The target is a Sel1 repeat family protein from Frankia canadensis.

Target sequence: MGDTDAMANLGLLLSTQWDPPDLAGARHWYERAADDGGHTGAMTNLGNLLADRWDPPDLPGARHWYERAAAVGDTDAMANLGLLLSTQWDPPDLAGARHWYERAAAVGDTDATANLGDRPRTT

Starting binder: NNLSSEEKRRAKIRALIKQIFSSGKALEQILESQIEKAEGEDREELEEMKESLEEIFERFSEAEDEEDLEELKEIHEDLKELIEKLADFMDAV

Modelled complex:
Amino acid sequence: MGDTDAMANLGLLLSTQWDPPDLAGARHWYERAADDGGHTGAMTNLGNLLADRWDPPDLPGARHWYERAAAVGDTDAMANLGLLLSTQWDPPDLAGARHWYERAAAVGDTDATANLGDRPRTT
Amino acid sequence: NNLSSEEKRRAKIRALIKQIFSSGKALEQILESQIEKAEGEDREELEEMKESLEEIFERFSEAEDEEDLEELKEIHEDLKELIEKLADFMDAV
């Protein structure tokens, strides 16, 4: 694999360490890191960029990238996907959100359980 | 609640200092990682970029001490150009 960590770090530099940020450039480098090397952190960051910083937001794109990161076990992406489906999706997909929060809890058992709001569980 | 012109100037200086330092350190880490993996002409080109960054840091230290807003703006633009040069290099590879 190429230096996908460098690509992801360049994306992060462009999106968070410039004023004004270069969001188009950040997207390019995150996509390179994700596509060229399966860089999971870049996928999650790309989801965040498309959902929360892109104008207009690209919620289907954000969902796509979160799903790819979640498929390889990224619990931040699982949690962010749950948040996207419950708070940004129209209409909200609360069952889908609960599914992803429960998946995050099953993988990383301390932080994700705080996000299971309306479903009683015993463990 | 409204800042004076001098307070706005000082705020701009502090923001530029923080931005140049953080983006410069991030660029340095990326360059060091790339140099470690590179050979031949690619490595030489990356080493030249690192030398340019070191010169930017020297100018930055002096501009910071003197609170020279115009030089800080020029340093920031030169840093942007160096980041773009690295991006072009990485796209070609």

All structures and outcomes come from comparing computationally predicted complexes, not from measurement.

## Step 1: L27K/M90R/D91T

Binder L27, on helix 1, grazes target L13. On helix 3, M90 lies against target A6, M7, L10 and W29, and D91 engages target H28, W29 and R32. With the three swaps, predicted binding is far weaker. No reliable pose emerges; a charge entering the nonpolar patch at position 90 is a plausible cause, though not an isolated one.

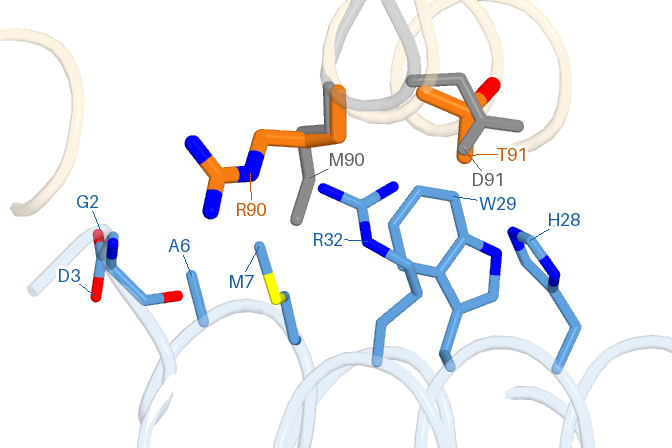
M90R/D91T overlaid on the earlier pose, with old side chains gray, new ones orange, and target G2, D3, A6, M7, H28, W29 and R32 blue. Each close-up shows one of several predicted models, with close polar atoms joined by dashes; the discussion ignores those that don't recur across predictions.

## Step 2: S22F/I30N/D91L

On binder helix 1, S22 skims target Q17 and I30 meets target N9 and L10, while binder D91 pairs with target R32. The combination is predicted to be strongly deleterious. The binder cannot be placed with confidence, perhaps because it loses both nonpolar packing and a salt bridge.

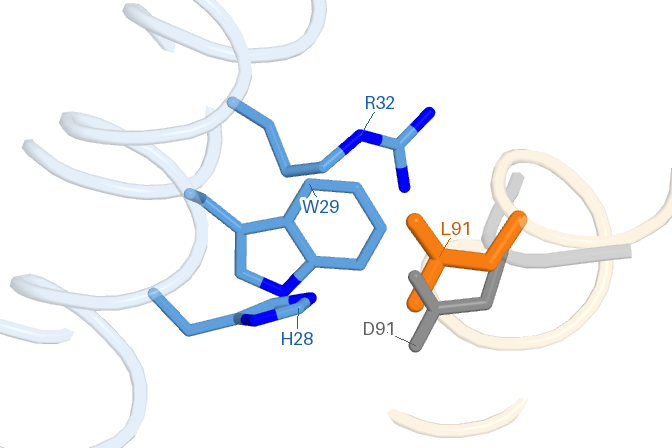
D91L overlaid on the earlier pose, beside target H28, W29 and R32.

## Step 3: L27M/S33K/Q34H

Along binder helix 1, L27 brushes target L13, S33 hydrogen-bonds to target D3, and Q34 touches target D3 and A6. Predicted binding is essentially unchanged, and the starting design stays. In a shifted pose, K33 rests on target D3, H34 grazes target D3 and M7, and M27 has no lasting contact. Gains and losses along the helix appear to cancel.

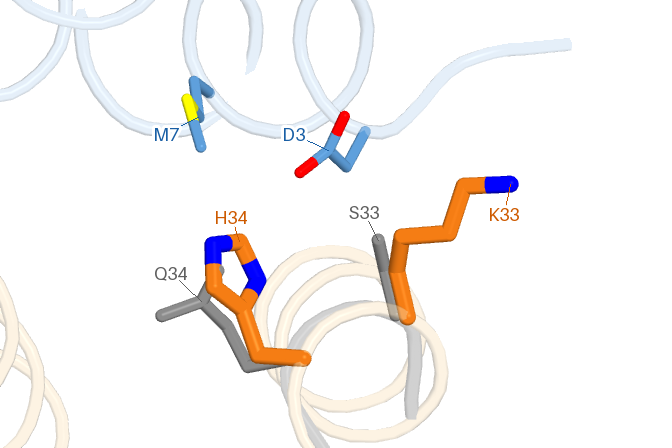
S33K/Q34H near target D3 and M7, with the old binder overlaid on the new pose.

## Step 4: Q19I/I83K/D91T

Binder Q19, on helix 1, touches target Q17, W18 and D19 and hydrogen-bonds to the Q17 backbone. On helix 3, I83 covers target L13 and W18, and D91 pairs with target R32. Predicted binding weakens sharply. No dependable pose remains, possibly because lysine is costly to bury and the other swaps remove polar links.

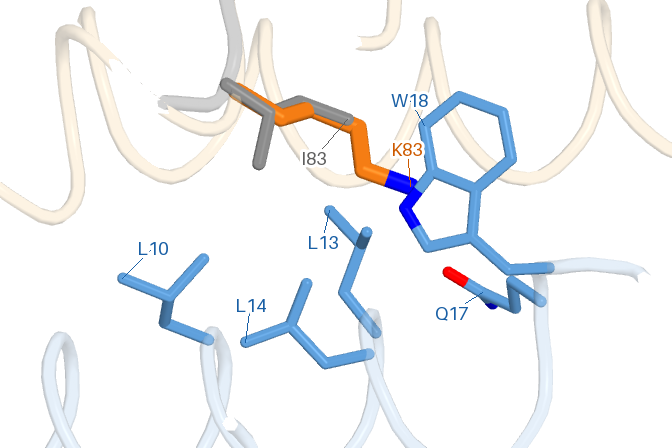
I83K overlaid on the earlier pose, among target L10, L13, L14, Q17 and W18.

## Step 5: H76K

Binder H76, on helix 3, leans on W18 in a target loop. The swap is predicted to be beneficial and is carried forward. K76 keeps that contact and adds a hydrogen bond to the target D19 backbone, although binder Q19 loses its bond to target Q17. Lysine probably suits this site because its carbon chain can lie along the ring while its amine reaches the backbone.

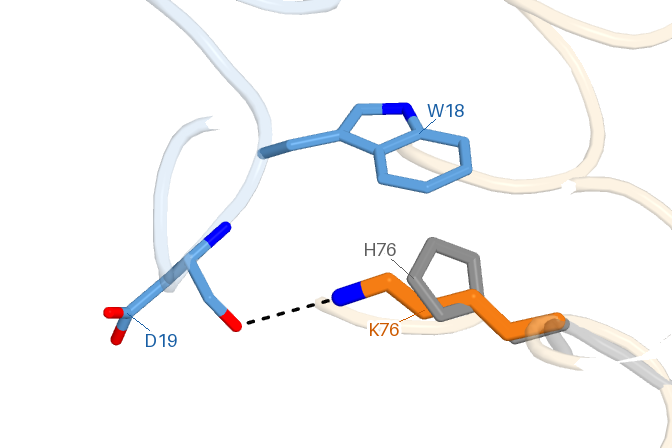
H76K beside target W18 and D19, with the old binder overlaid on the new pose.

## Step 6: Q19N/E55D/M90L

In the best design so far, Q19 touches target W18, M90 touches target W29 and R32, and E55 on helix 2 has no steady target partner. Predicted binding is stronger, and all three swaps are kept. N19 hydrogen-bonds to the target Q17 backbone and L90 sits on target A6 and W29, while binder S33 loses its bond to target D3. Either residue could explain the gain more readily than D55, which stays off the interface.

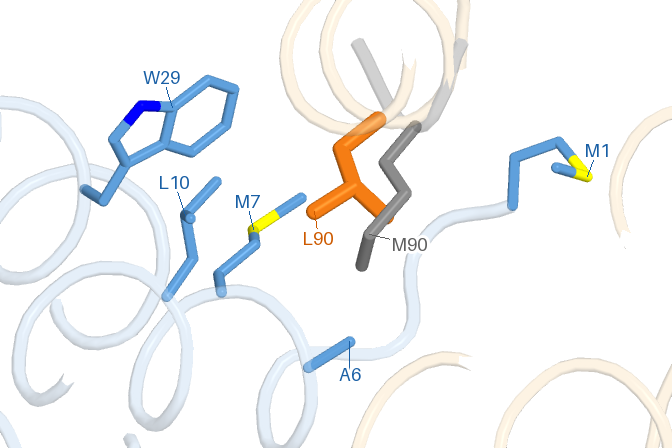
M90L among target M1, A6, M7, L10 and W29, with the old binder overlaid on the new pose.

## Step 7: K76E/F89Y/V93I

Binder K76 bonds to the target D19 backbone; near the binder's C-terminus, F89 touches target M1 and V93 touches target M1 and G2. These swaps weaken predicted binding. E76 retains target W18 but loses the hydrogen bond, and Y89 and I93 disengage. Glutamate cannot donate that bond and may be repelled by target D19, though the other swaps could contribute.

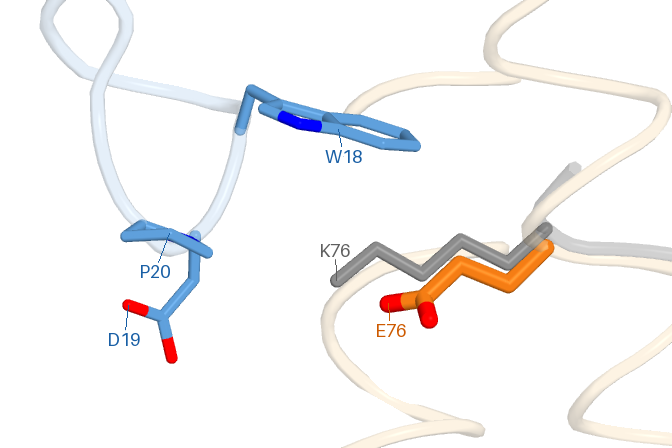
K76E beside target W18, D19 and P20.

## Step 8: S22F/I30E/L90A

Binder S22 now hydrogen-bonds to target Q17, I30 covers target A6, N9 and L10, and L90 meets target A6 and W29. The predicted effect is strongly deleterious, with no trustworthy pose. Lost hydrogen bonding at 22, a buried charge at 30 and a cavity at 90 are all possible causes.

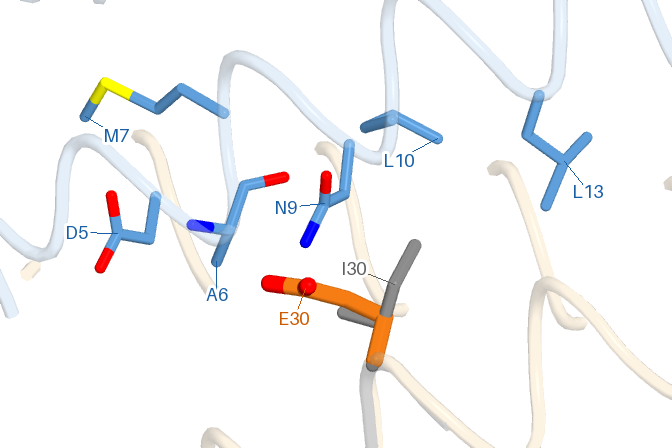
I30E overlaid on the earlier pose, facing target D5, A6, M7, N9, L10 and L13.

## Step 9: D42M/L79W/A87V

Binder D42, on helix 2, just reaches target M1; on helix 3, L79 abuts target W18 and A87 abuts target W29. Predicted binding is much weaker than for the best design so far. Placement becomes uncertain, which may mean that larger side chains crowd the two tryptophans.

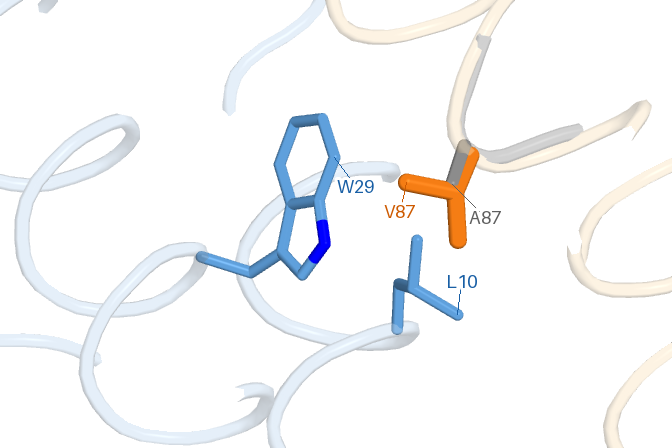
A87V overlaid on the earlier pose, beside target L10 and W29.

## Step 10: S22M/L79F/A87L

Binder S22, L79 and A87 contact target Q17, W18 and W29, respectively. This set is predicted to be highly deleterious. The pose shifts: M22 trades hydrogen bonding to target Q17 for contact with L13, F79 stays on target W18, and L87 spreads over target H28, W29 and R32. The added bulk probably displaces the helices from their closer fit.

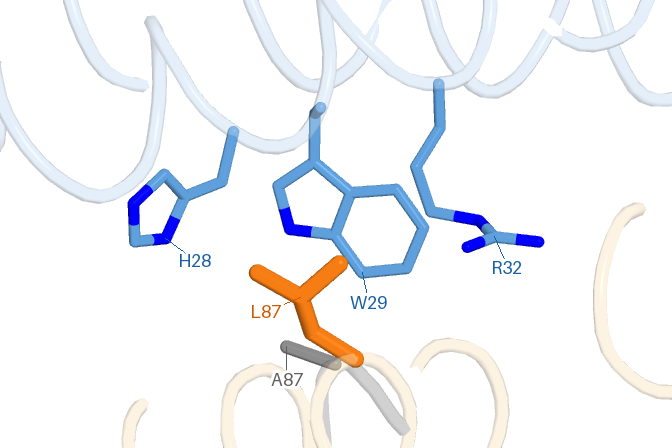
A87L against target H28, W29 and R32, with the old binder overlaid on the new pose.

## Step 11: N19E/I56L/I83L

Binder N19 bonds to the target Q17 backbone, I83 rests on target W18, and I56 on helix 2 lies outside the interface. A large drop in predicted binding follows. E19 bonds to the backbone of target D19, close to its negative charge; L83 touches target L13 and W18, and binder L90 loses target A6. Repulsion or altered packing may contribute, but the contacts do not explain so large a loss.

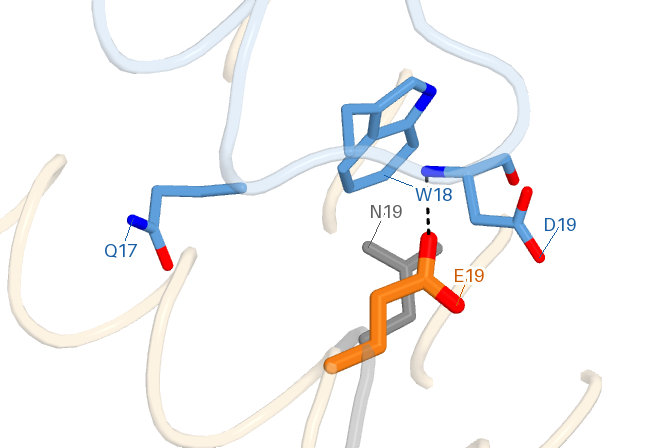
N19E beside target Q17, W18 and D19.

## Step 12: Q34L/A38H/D91E

Binder Q34 touches target D3 and A6, loop residue A38 has no steady partner, and D91 meets target W29 and R32. Together the swaps strengthen predicted binding and are carried forward. L34 keeps the same neighbours, H38 hydrogen-bonds to target D3, and E91 adds a hydrogen bond to target H28 while retaining the R32 salt bridge. These additions plausibly outweigh the lost salt bridge between binder K37 and target D3.

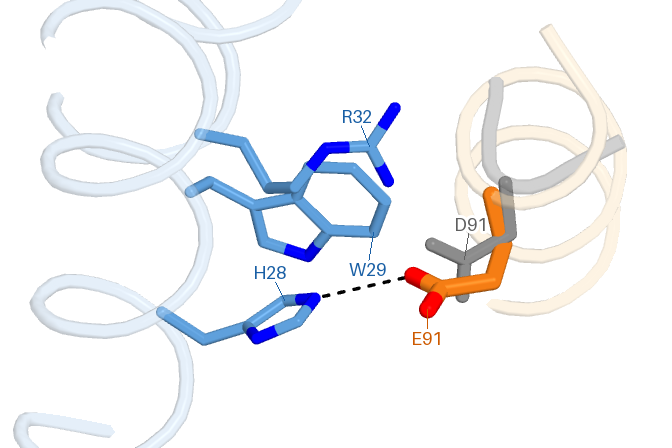
D91E beside target H28, W29 and R32.

## Step 13: K37Q

Binder K37, at the end of helix 1, now lies against target G2. The swap is predicted to be neutral and is not kept. Q37 makes the same contact, suggesting that positive charge is dispensable here.

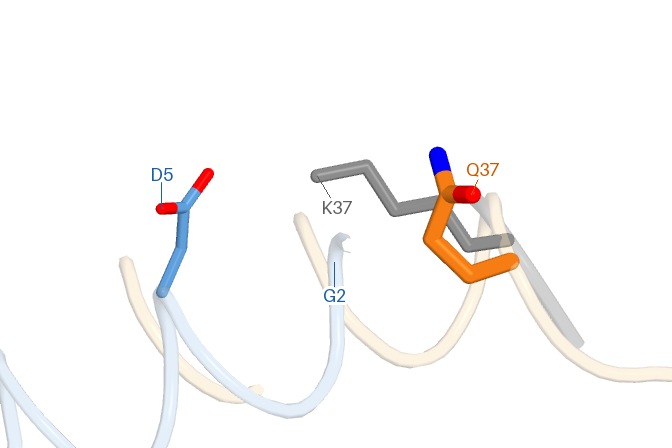
K37Q near target G2 and D5.

## Step 14: N19D

Binder N19 bonds to the target Q17 backbone and touches target W18 and D19. Predicted binding hardly changes, so asparagine stays. The new aspartate bonds to the backbone of target D19 despite their like charges. An acid therefore seems tolerable, and the loss in step 11 more likely reflects glutamate's length or the accompanying swaps.

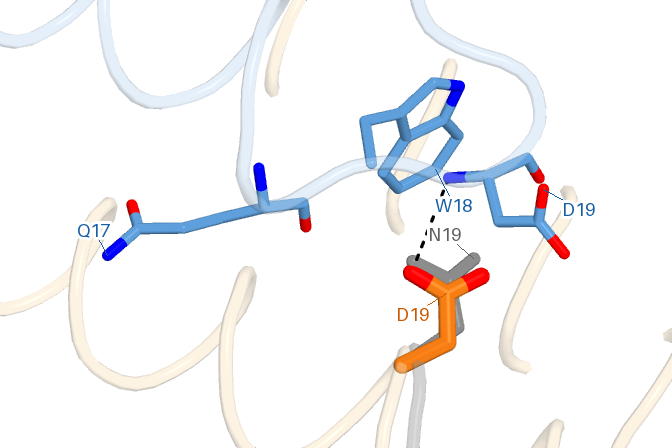
N19D beside target Q17, W18 and D19.

## Step 15: N19Q/K76H/E91D

These swaps restore starting residues where binder N19 and K76 bond to the target backbone at Q17 and D19, and E91 engages target H28, W29 and R32. Predicted binding is weaker. Q19 moves its bond to target D19, H76 keeps only target W18, and D91 retains the partners of E91. This points tentatively to positions 19 and 76, in line with step 5, although binder V93 also loses a backbone bond to target R32.

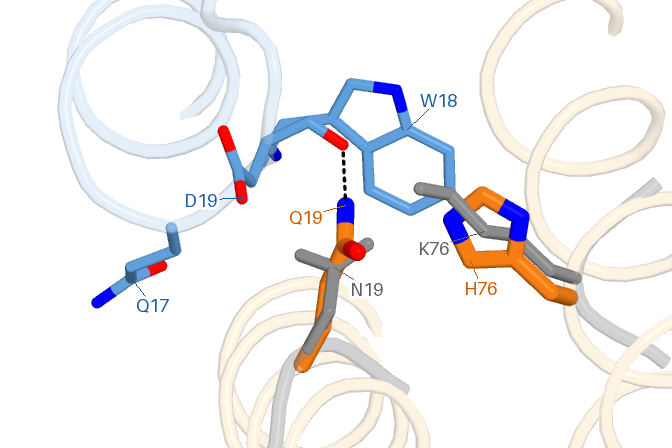
N19Q/K76H around target Q17, W18 and D19.

## Step 16: K76V/K80L/L90M

Binder K76 and K80 flank target W18, while L90 covers target A6, M7 and W29. The change is predicted to be severely deleterious. The binder docks differently, with V76 on target L10, L80 on the patch L90 had occupied, and M90 disengaged. Since the starting design accommodates M90, replacing the lysines with nonpolar residues is the likelier cause.

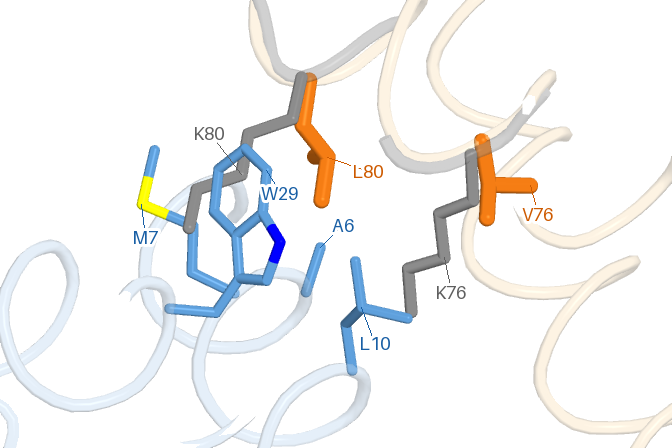
K76V/K80L near target A6, M7, L10 and W29, with the old binder overlaid on the new pose.

## Step 17: L86S

Binder L86, on helix 3, makes no persistent target contact. Predicted binding stays about level, and the swap is not adopted. S86 is equally uninvolved, which probably explains the tolerance.

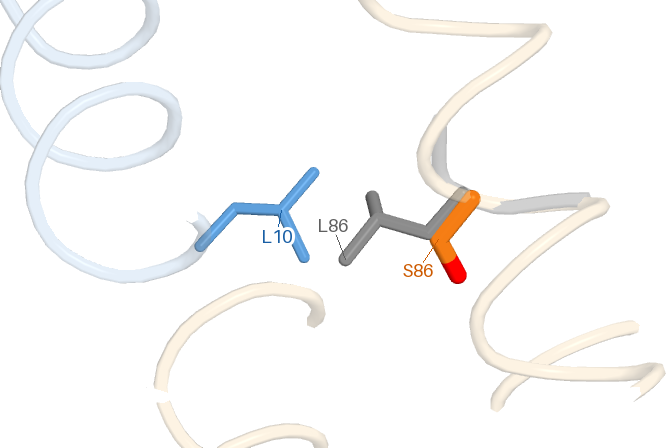
L86S near target L10.

## Final design

The best design overall comes from step 12 and carries Q19N/Q34L/A38H/E55D/H76K/M90L/D91E. Its interface is confidently modelled, and its predicted binding is far stronger than at the start.

Final binder: NNLSSEEKRRAKIRALIKNIFSSGKALEQILESLIEKHEGEDREELEEMKESLEDIFERFSEAEDEEDLEELKEIKEDLKELIEKLADFLEAV

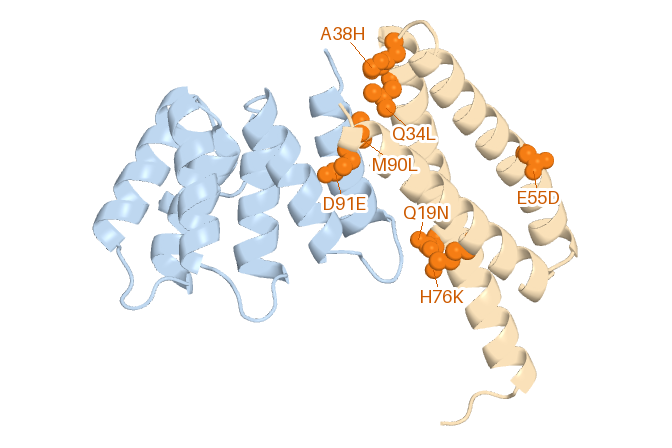
The final complex, with the target pale blue, the binder pale orange and side chains that differ from the start as orange spheres.

## What the predictions favor

The predictions favor a nonpolar face on binder helices 1 and 3, edged by polar links. At its centre, A26 meets target L13, I30 and L90 cover target A6, M7, L10 and W29, and small A87 fits against target W29. Binder L79, K80 and I83 surround target W18.

At one edge, lysine at binder position 76 reaches the target D19 backbone, the only gain traced to a single swap, and short polar residues at 19 and 22 bond to target Q17. At the other, the favored binder places L34 and H38 by target D3, and an acid at 91 by target H28 and R32.

The predictions argue against polar or charged residues at binder positions 30, 83 and 90, extra bulk at 22, 79 and 87, nonpolar replacements for K76 and K80, and loss of the acid at 91. These cautions come from combined swaps, so each is an inference.